# Designing a Minibinder Against a Homeodomain-like Protein from *Chitinophaga jiangningensis*

## The two sequences and the site

The target is a homeodomain-like domain-containing protein from *Chitinophaga jiangningensis*, and the binder is a three-helix minibinder of 72 residues.

Target: MTNKPNRRKTRANTLATLHKVYTQQSVEFREQVCKECKWSVPTFYRKMRLKDVLDDDTDTYIPSLSNAEKEKIEAIFAEVYKKSWNRAVRSTKNKASLNK

Starting binder: GSEEEEIEELVSLFKFFAREAKAILKDIPLSPKTKKEIKEFVQNVFKKISKKLPDYPEKVKELKKVVEEVLS

Computed backbone of the complex, before any changes:
């Protein structure tokens, strides 16, 4: 016997689901970048405001982030993308067979 | 929710993620290693989905076209 009132089952509609995919991706990306790069949240946003500067002599951009930072950030981006798919699938009726 | 509705949700969700991957691969100057990782992920998910849809070959064909766009 349940202690809760019976309620009609509902689910998020397509708009809400897709919006959540985008918003959770950005939050998780920031959290993981801060963790792996050992940055505070203010540092994360300061780093986002930096710009690569064109070197007119070589016609190449001078990076504002180190190679190590860029490699960590790219790896985190790929992992967040893959986790977002797994999370979205787990919220559907098809979750059991795809996450095996 | 019928089986057809569940399949349509899955198809729509995969197409969303695959086309997002296409835009990422086109527009973001990622390293070759990271691009390969994303491409392989999309391919592997397609293979898993295809095994769930033995009775829906037209849906599999539809998804395959999207995957080909990502890999091109």
């Amino acid at each position: 016997m349940t202690n809760k009132p019976n309620r009609r089952k509902t689910r998020a509609n397509t708009l809400a689901t897709l919006h959540k995919v985008y918003t959770q991706q950005s939050v998780e990306f920031r959290e993981q970048v801060c963790k792996e790069c050992k940055w505070s949240v203010p540092t994360f946003y300061r780093k986002m405001r930096l710009k690569d500067v064109l070197d007119d002599d070589t016609d190449t951009y001078i990076p504002s982030l180190s190679n190590a930072e860029k490699e960590k950030i790219e790896a985190i981006f790929a992992e967040v993308y893959k986790k977002s798919w797994n999370r979205a699938v787990r919220s559907t009726k098809n979750k059991a067979s795809l996450n095996k | 929710g019928s089986e057809e509705e569940e399949i349509e949700e899955l198809v729509s969700l995969f197409k969303f993620f695959a086309r997002e991957a296409k835009a990422i691969l086109k527009d973001i100057p990622l390293s070759p290693k990271t691009k390969k990782e994303i491409k392989e992920f999309v391919q592997n998910v397609f293979k898993k989905i295809s095994k769930k849809l033995p009775d829906y070959p037209e849906k599999v064909k539809e998804l395959k076209k999207v995957v080909e766009e990502v890999l091109s």

Every structure and every ranking below was computed; no binding was measured in the laboratory.

The site on the target is formed mainly by two helical stretches. One offers Leu18, Val21, Tyr22 and Gln25; the other runs from Glu74 to Lys93 and includes Phe77, Tyr81, Trp85, Ala88 and Val89. Together they make a greasy, aromatic surface with charged residues around it, among them Arg11, Glu74, Glu79 and Lys82.

The starting binder covers this surface with its first two helices. From helix 1, Leu10, Leu13, Phe14 and Phe17 pack around target Trp85, while Phe16 reaches target Leu18, Val21 and Tyr22. From helix 2, Phe41, Val45 and Ile49 approach Trp85 from another side. Binder Glu9 and Glu37 form salt bridges with target Arg11 and Lys82, and Ser31, in the loop between the helices, hydrogen-bonds to target Glu74.

Each candidate below was compared with the reference, meaning the best design up to that point. The starting binder was the first reference.

## E20A + I49M

This candidate joined a substitution in helix 1, E20A, to one in helix 2, I49M. It ranked lower than the reference, which was retained. Glu20 had sat only at the margin of target Tyr22, Gln25 and Tyr81, and Ala20 kept just a faint touch on Tyr81. Ile49 had packed against Trp85; Met49 lay near Leu98 instead. Binder Leu13 also lost its contacts with Trp85 and Val89. Weaker hydrophobic cover of Trp85 may explain the result, but the pair cannot be separated.

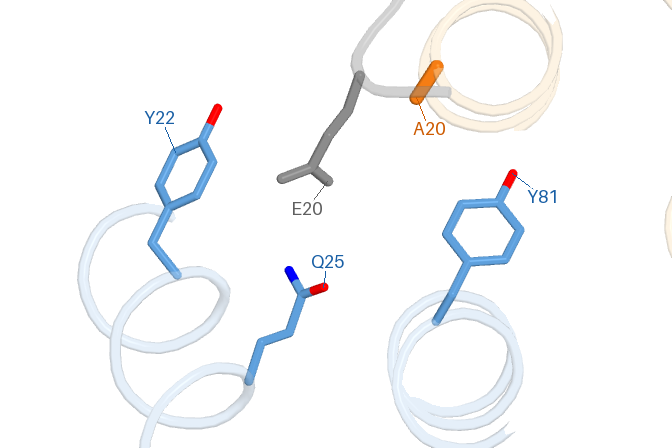
Close-up of E20A near target Tyr22, Gln25 and Tyr81, with the old side chain in gray, the new one in orange and the target's residues in blue. Dashes in these pictures mark polar contacts in a single prediction; a bond that most other predictions lack is treated as absent in the text.

## T34I + V42L

Both substitutions lay in helix 2: T34I at its start, beside target Glu74, and V42L further along. The candidate was predicted to bind more tightly than the reference and replaced it, so both changes were carried forward. Thr34 had hydrogen-bonded to Glu74 and packed on it. Ile34 gave up the hydrogen bond but packed on both Glu74 and Ala75. Leu42, like Val42, only grazed Tyr81, while neighboring Ile38 gained packing there. Added hydrophobic contact probably outweighed the lost hydrogen bond, though the credit belongs to the pair.

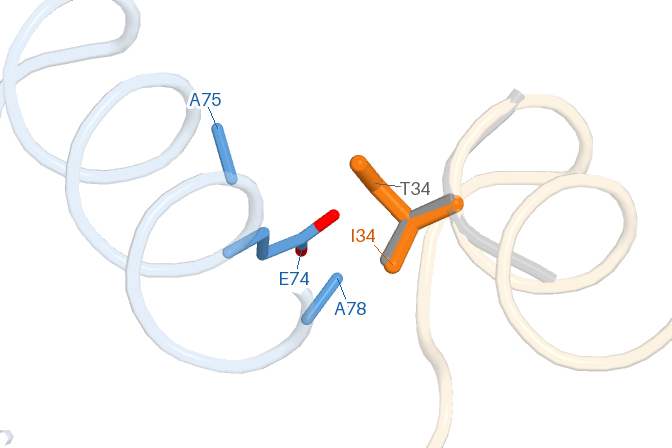
Close-up of T34I near target Glu74, Ala75 and Ala78.

## K52E

Near the far end of helix 2, K52E exchanged a positive side chain for a negative one. The candidate was predicted to be neutral, and the reference stayed in place. Lys52 had hydrogen-bonded to the backbone of target Ser97 and packed on Ser97 and Leu98; Glu52 made no lasting contact with the target. That so complete a loss changed so little suggests that the lysine's contacts contributed little to the predicted binding.

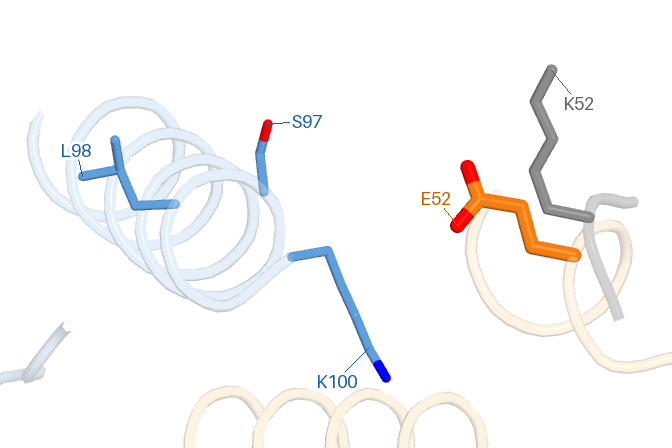
Close-up of K52E near target Ser97, Leu98 and Lys100.

## F14V

F14V trimmed a large aromatic side chain in helix 1 to a small branched one. By the score this candidate was far inferior, and the reference was kept. Phe14 packed on target Trp85, and so did Val14, so the contact survived in name. Around it, however, binder Leu10 and Leu13 both lost their packing on Trp85, and Glu37 lost its packing on Lys82. The likely reason is size: valine covers much less of the broad tryptophan surface than phenylalanine does.

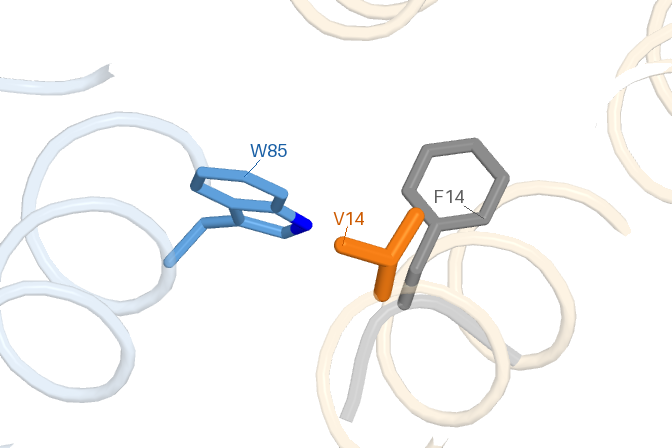
Close-up of F14V near target Trp85.

## E6K

E6K reversed the charge at a position near the start of helix 1. The candidate ranked level with the reference, which did not change. Before and after the substitution, the contact was the same: a hydrogen bond from the backbone of residue 6 to target Asn94. Since the backbone makes that bond, it is reasonable that a new side chain had little effect.

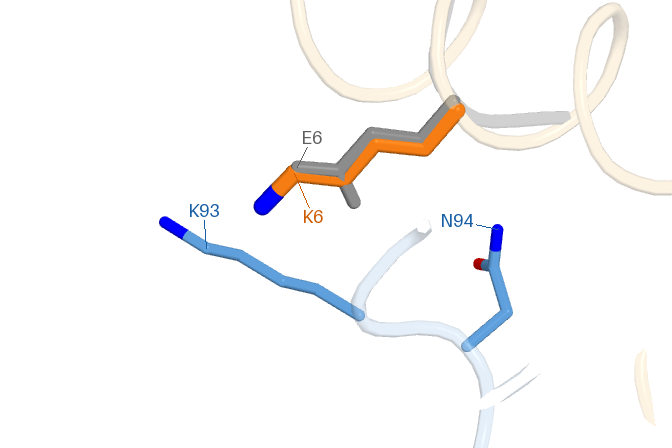
Close-up of E6K near target Lys93 and Asn94.

## K52R

K52R returned to position 52 but preserved the positive charge. It too was predicted to make no real difference, and the reference carried on unaltered. Arg52 packed on target Ser97 but lacked the lysine's hydrogen bond to the Ser97 backbone and its contact with Leu98. Alongside K52E, this suggests that position 52 tolerates either charge.

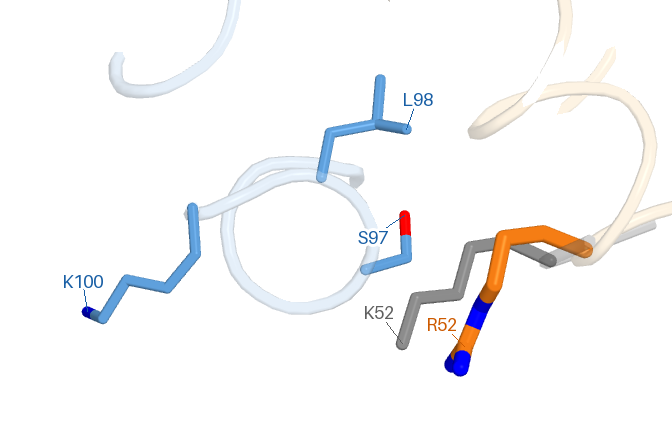
Close-up of K52R near target Ser97, Leu98 and Lys100.

## F17Y + K48A

Here F17Y, in the middle of helix 1, was combined with K48A in helix 2. The candidate scored about the same as the reference, and neither substitution was adopted. Phe17 had packed on target Val21, Tyr81, Ser84, Trp85 and Ala88, with its backbone hydrogen-bonded to Tyr81. Tyr17 kept most of this, lost Val21, and gained side-chain hydrogen bonds to Ser84 and its backbone. Lys48 had only brushed Leu98, and Ala48 touched nothing steadily. The new polar contacts may have been offset by losses elsewhere, such as Glu37's packing on Lys82.

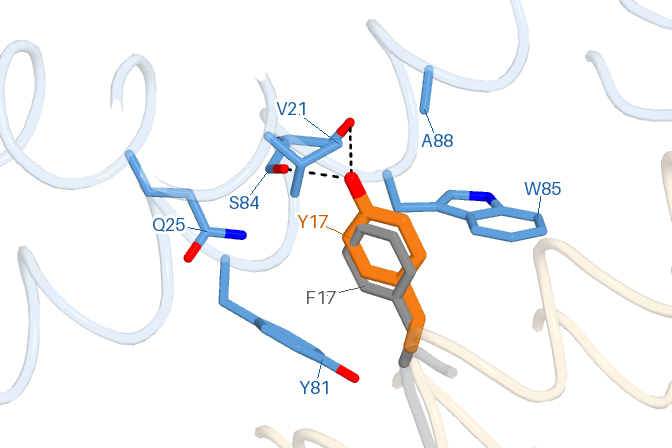
Close-up of F17Y near target Val21, Gln25, Tyr81, Ser84, Trp85 and Ala88.

## V45E

V45E put a charged side chain where a hydrophobic one had packed on target Trp85 from helix 2. Its predicted effect was neutral, and the reference was left as it stood. Glu45 still packed on Trp85 and also hydrogen-bonded to it. Farther away, the contacts of binder Glu6 and Leu10 with Asn94 disappeared, as did that of Lys52 with Ser97. Glutamate's longer chain can offer both packing and a polar contact, which may be why the loss of valine cost little.

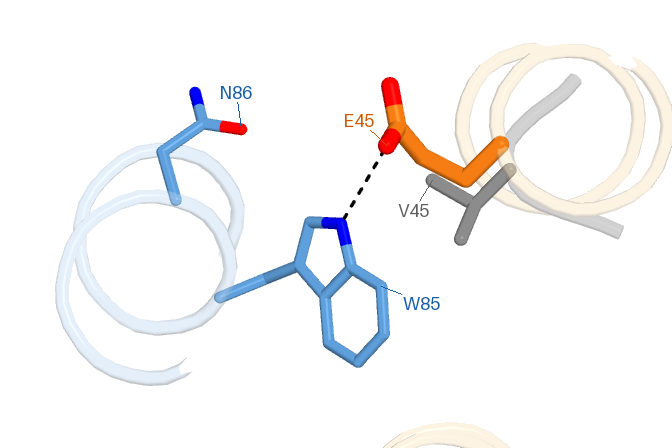
Close-up of V45E near target Trp85 and Asn86.

## L13R + F17W

Two neighbors on the binding face of helix 1 changed together, L13R and F17W. The candidate was predicted to bind far more weakly, and the reference was kept. Leu13 had packed on target Trp85, Ala88 and Val89. Arg13 turned to other partners, packing on Thr17 and Thr92 and hydrogen-bonding to Ser91 and the backbone of Ala88. Trp17 retained all the listed contacts of Phe17. The salt bridge between binder Glu9 and target Arg11 was also lost. The contacts point toward the charged arginine replacing a greasy leucine, but the two substitutions were never tested apart.

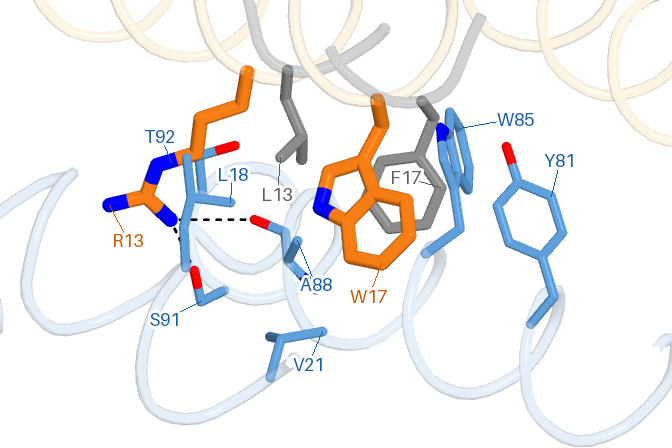
Close-up of F17W and L13R near target Leu18, Val21, Tyr81, Trp85, Ala88, Ser91 and Thr92.

## A18Y + I34G

A18Y placed a bulky aromatic in helix 1, while I34G stripped the side chain from the start of helix 2. This candidate ranked far lower, and the reference remained. In the reference, Ala18 lay just within reach of target Tyr81, and Ile34 packed on Glu74 and Ala75. The model could not place the altered binder reliably, so its new contacts cannot be read. Glycine removes the hydrophobic side chain and tends to loosen helices, but the bulk of Tyr18 could equally be to blame.

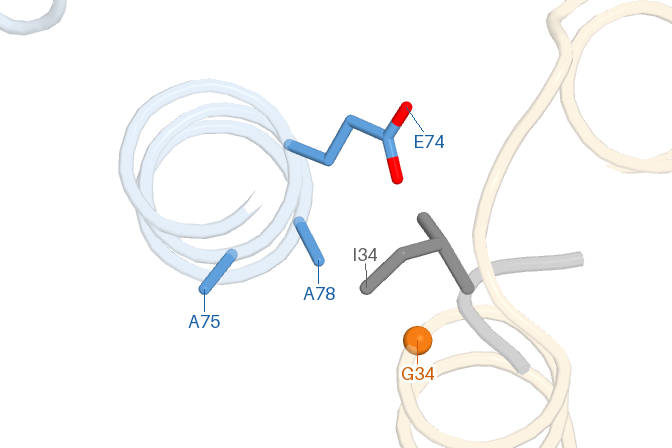
Close-up of I34G near target Glu74, Ala75 and Ala78.

## E6A + V45K

E6A shortened the side chain near the start of helix 1, and V45K introduced a positive charge in helix 2. Together they were predicted to be neutral, and the reference was not replaced. The backbone hydrogen bond from residue 6 to target Asn94 was lost, leaving Ala6 only a slight touch on Leu98. Lys45 still packed on Trp85 and added a hydrogen bond to Asn86. The long lysine chain probably supplied enough contact to stand in for valine.

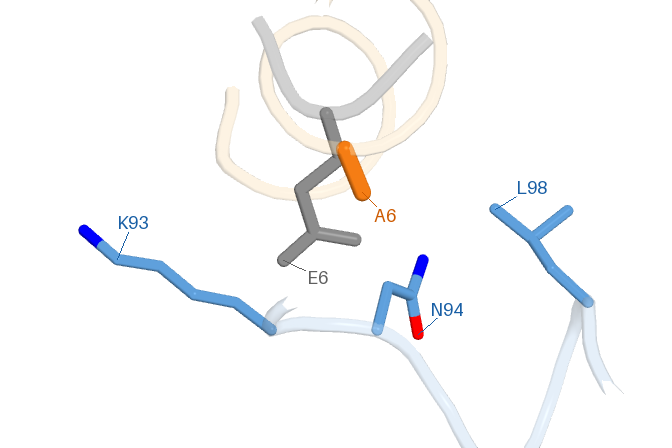
Close-up of E6A near target Lys93, Asn94 and Leu98.

## F17Y

This time F17Y was made alone. The candidate was again about equal to the reference, which stayed the same. Tyr17 packed on target Val21, Tyr81, Ser84 and Trp85, losing only Ala88 from the earlier set. Its backbone bond to Tyr81 remained, and its side chain hydrogen-bonded to Ser84 and the Ser84 backbone. Tyrosine keeps the aromatic ring and adds one polar group, so a close match is plausible.

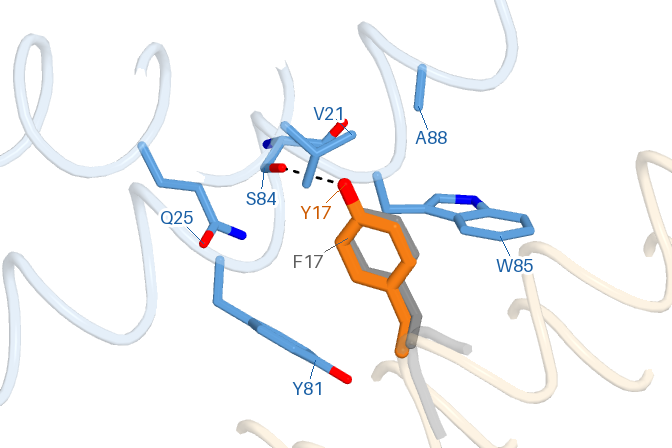
Close-up of F17Y near target Val21, Gln25, Tyr81, Ser84, Trp85 and Ala88.

## E6R

E6R tested arginine at position 6. It was predicted to change little, and the reference was kept. The backbone hydrogen bond to target Asn94 persisted, and the arginine side chain also packed on Lys93. Two positive charges side by side are not an obvious source of attraction, which may be why the extra contact brought no gain.

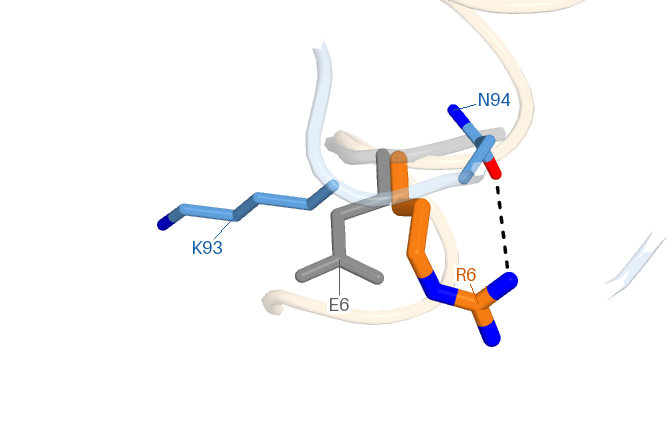
Close-up of E6R near target Lys93 and Asn94.

## L30Q

L30Q exchanged a greasy side chain for a polar one in the loop before helix 2. The candidate was on a par with the reference, which held its place. Leu30 had packed on target Glu74 and Phe77, whereas Gln30 came only marginally close to Lys70. Ser31 lost its backbone hydrogen bond to Glu74, and Ile34 moved its packing from Ala75 to Ala78. Meanwhile, binder Phe16 gained Val21 and Ala21 gained Tyr81. These gains may have balanced the losses.

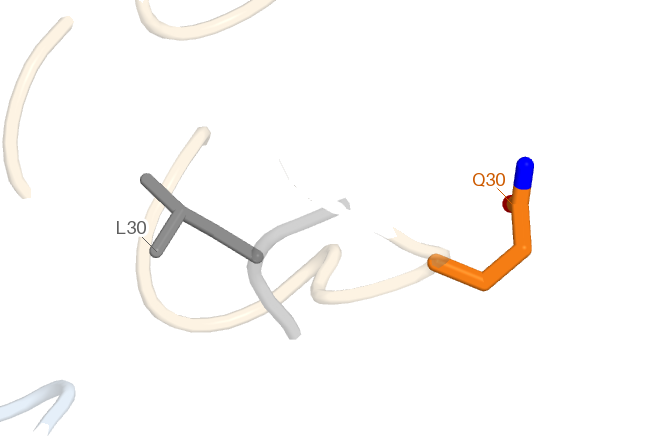
Close-up of L30Q with the old binder laid onto the new pose, where no target residue is close enough to be drawn.

## L10F + F16I

Both substitutions fell on helix 1: L10F enlarged one hydrophobic side chain, and F16I reduced another. The candidate was inferior by the score, and the reference was retained. Leu10 had packed on target Trp85 and Asn94; Phe10 packed on Trp85 and Val89. Phe16 had packed on Leu18 and Tyr22, but Ile16 kept only Leu18. Loss of the aromatic contact with Tyr22 is one plausible cause, although the contribution of L10F is unknown.

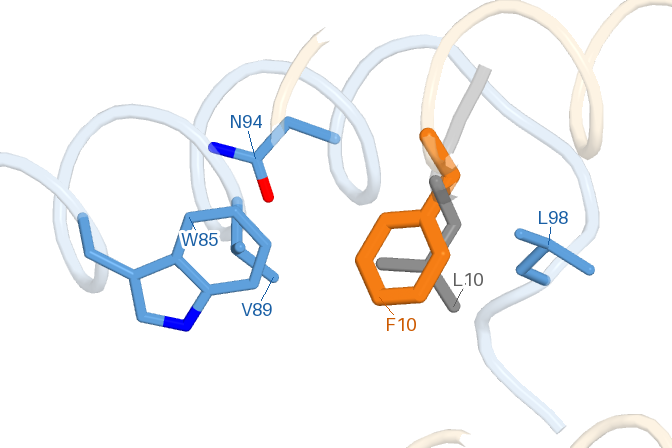
Close-up of L10F near target Trp85, Val89, Asn94 and Leu98.

## E20Q

E20Q, in helix 1, removed a negative charge while keeping the side chain's length. The candidate was predicted to be beneficial and became the new reference, carrying E20Q forward with T34I and V42L. Glu20 had stayed at the edge of target Tyr22, Gln25 and Tyr81. Gln20 hydrogen-bonded to Gln25 and packed on Tyr81, and nearby Phe16 and Ala21 gained contacts with Val21 and Tyr81. A neutral amide probably suits this uncharged, polar and aromatic corner better than a carboxylate. As the only substitution made, E20Q accounts for the predicted gain.

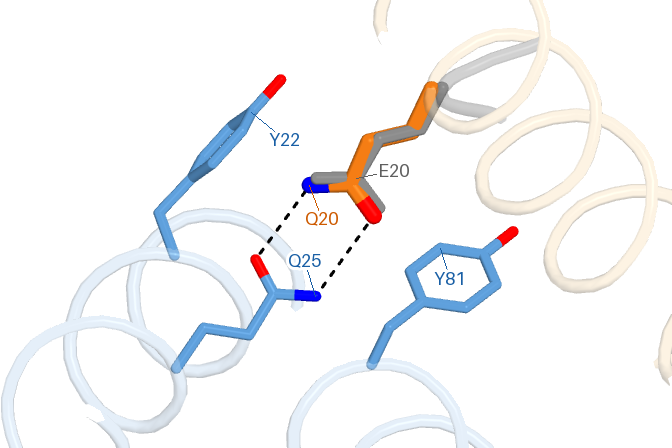
Close-up of E20Q near target Tyr22, Gln25 and Tyr81.

## I24A + V45Q

I24A cut back a hydrophobic side chain late in helix 1, and V45Q placed a polar one in helix 2. The pair was predicted to be neutral, so the reference, now with Gln20, was unchanged. Ile24 had packed on target Phe77 and Tyr81; Ala24 kept only Phe77. Gln45 packed on Trp85 and hydrogen-bonded to it. Gln20 and Ile38 lost their packing on Tyr81, but Leu42 gained some. The new contacts may have made up for the smaller side chain at position 24.

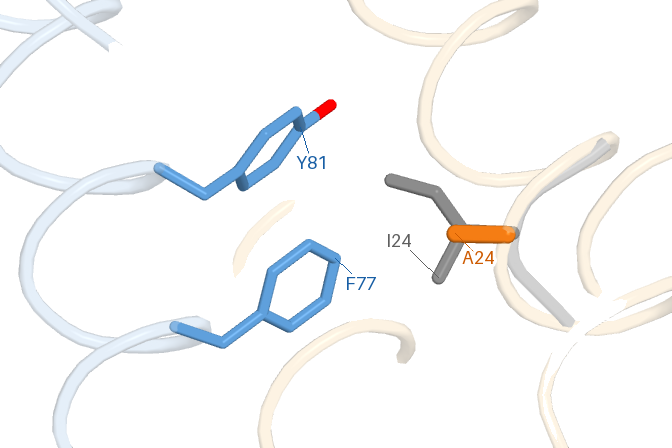
Close-up of I24A near target Phe77 and Tyr81.

## F14Y + F41V

F14Y added a hydroxyl group to an aromatic side chain in helix 1, and F41V shrank one in helix 2. The candidate was predicted to be strongly deleterious, and the reference stood. Phe14 had packed on target Trp85, and Phe41 on Tyr81, Lys82 and Trp85. No trustworthy placement of the new binder emerged, so the contacts that replaced these are unknown. Losing the large ring at position 41 is a plausible cause, but F14Y may have contributed.

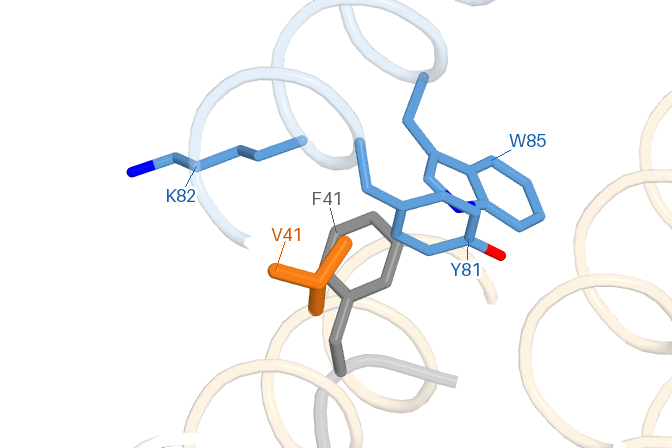
Close-up of F41V near target Tyr81, Lys82 and Trp85.

## V60I

V60I enlarged a hydrophobic side chain in helix 3. The candidate and the reference ranked about equally, and the substitution was not taken up. Neither Val60 nor Ile60 made a steady contact with the target. A small change away from the interface would be expected to matter little.

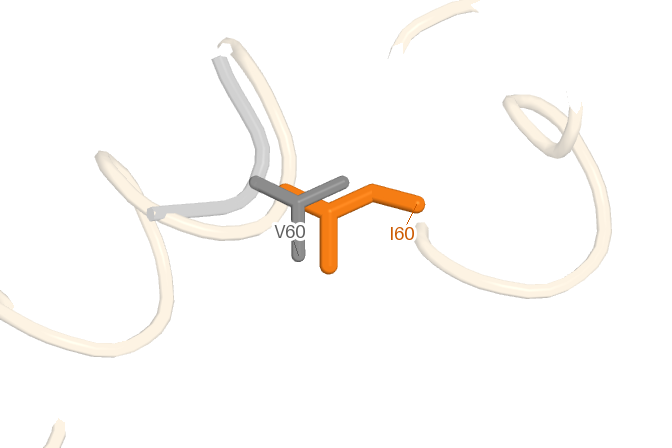
Close-up of V60I, where no target residue is close enough to be drawn.

## The final design

The best design overall was the reference set by E20Q. It differs from the starting binder by T34I, V42L and E20Q, and it is predicted to bind more tightly.

Final binder: GSEEEEIEELVSLFKFFARQAKAILKDIPLSPKIKKEIKEFLQNVFKKISKKLPDYPEKVKELKKVVEEVLS

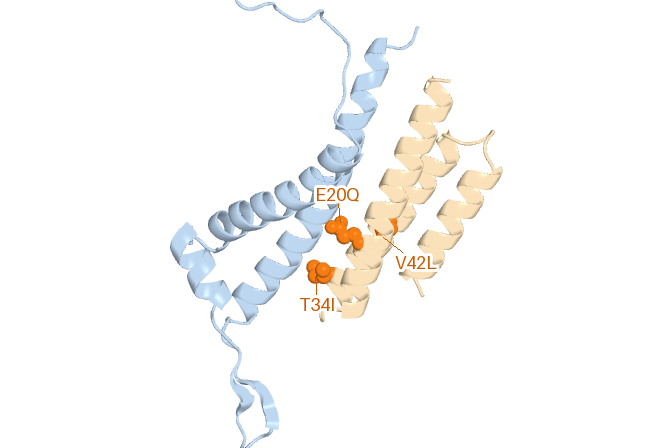
The whole final complex, with the target in pale blue, the binder in pale orange and the side chains that differ from the start as orange spheres.

## What this target wants from a binder

The predictions favor a binder that covers target Trp85 and Tyr81 with large hydrophobic side chains. Position 14 has the clearest evidence: phenylalanine is favored, and valine alone was predicted to be far worse. Phenylalanine at 41 and 16, leucine at 13 and isoleucine at 49 also look worth keeping, but each was changed only alongside another residue. Position 17 needs an aromatic side chain as far as the tests show, with phenylalanine and tyrosine about equal.

At position 20, near target Gln25 and Tyr81, a neutral glutamine is favored over glutamate. At position 34, beside Glu74 and Ala75, isoleucine appeared in the improved pair and glycine in a much poorer one, which favors a hydrophobic side chain without proving it. The salt bridges from Glu9 to target Arg11 and from Glu37 to Lys82 suit the charges there, but neither binder residue was itself substituted.

Other positions are more forgiving. Position 45 accepted glutamate alone, and lysine or glutamine in pairs, perhaps because these longer chains still packed on Trp85. Positions 6, 30, 52 and 60 also tolerated change with little predicted effect. What the predictions advise against is shrinking the aromatic side chains that face Trp85, and, more tentatively, placing a charge at position 13 in the greasy center of the site.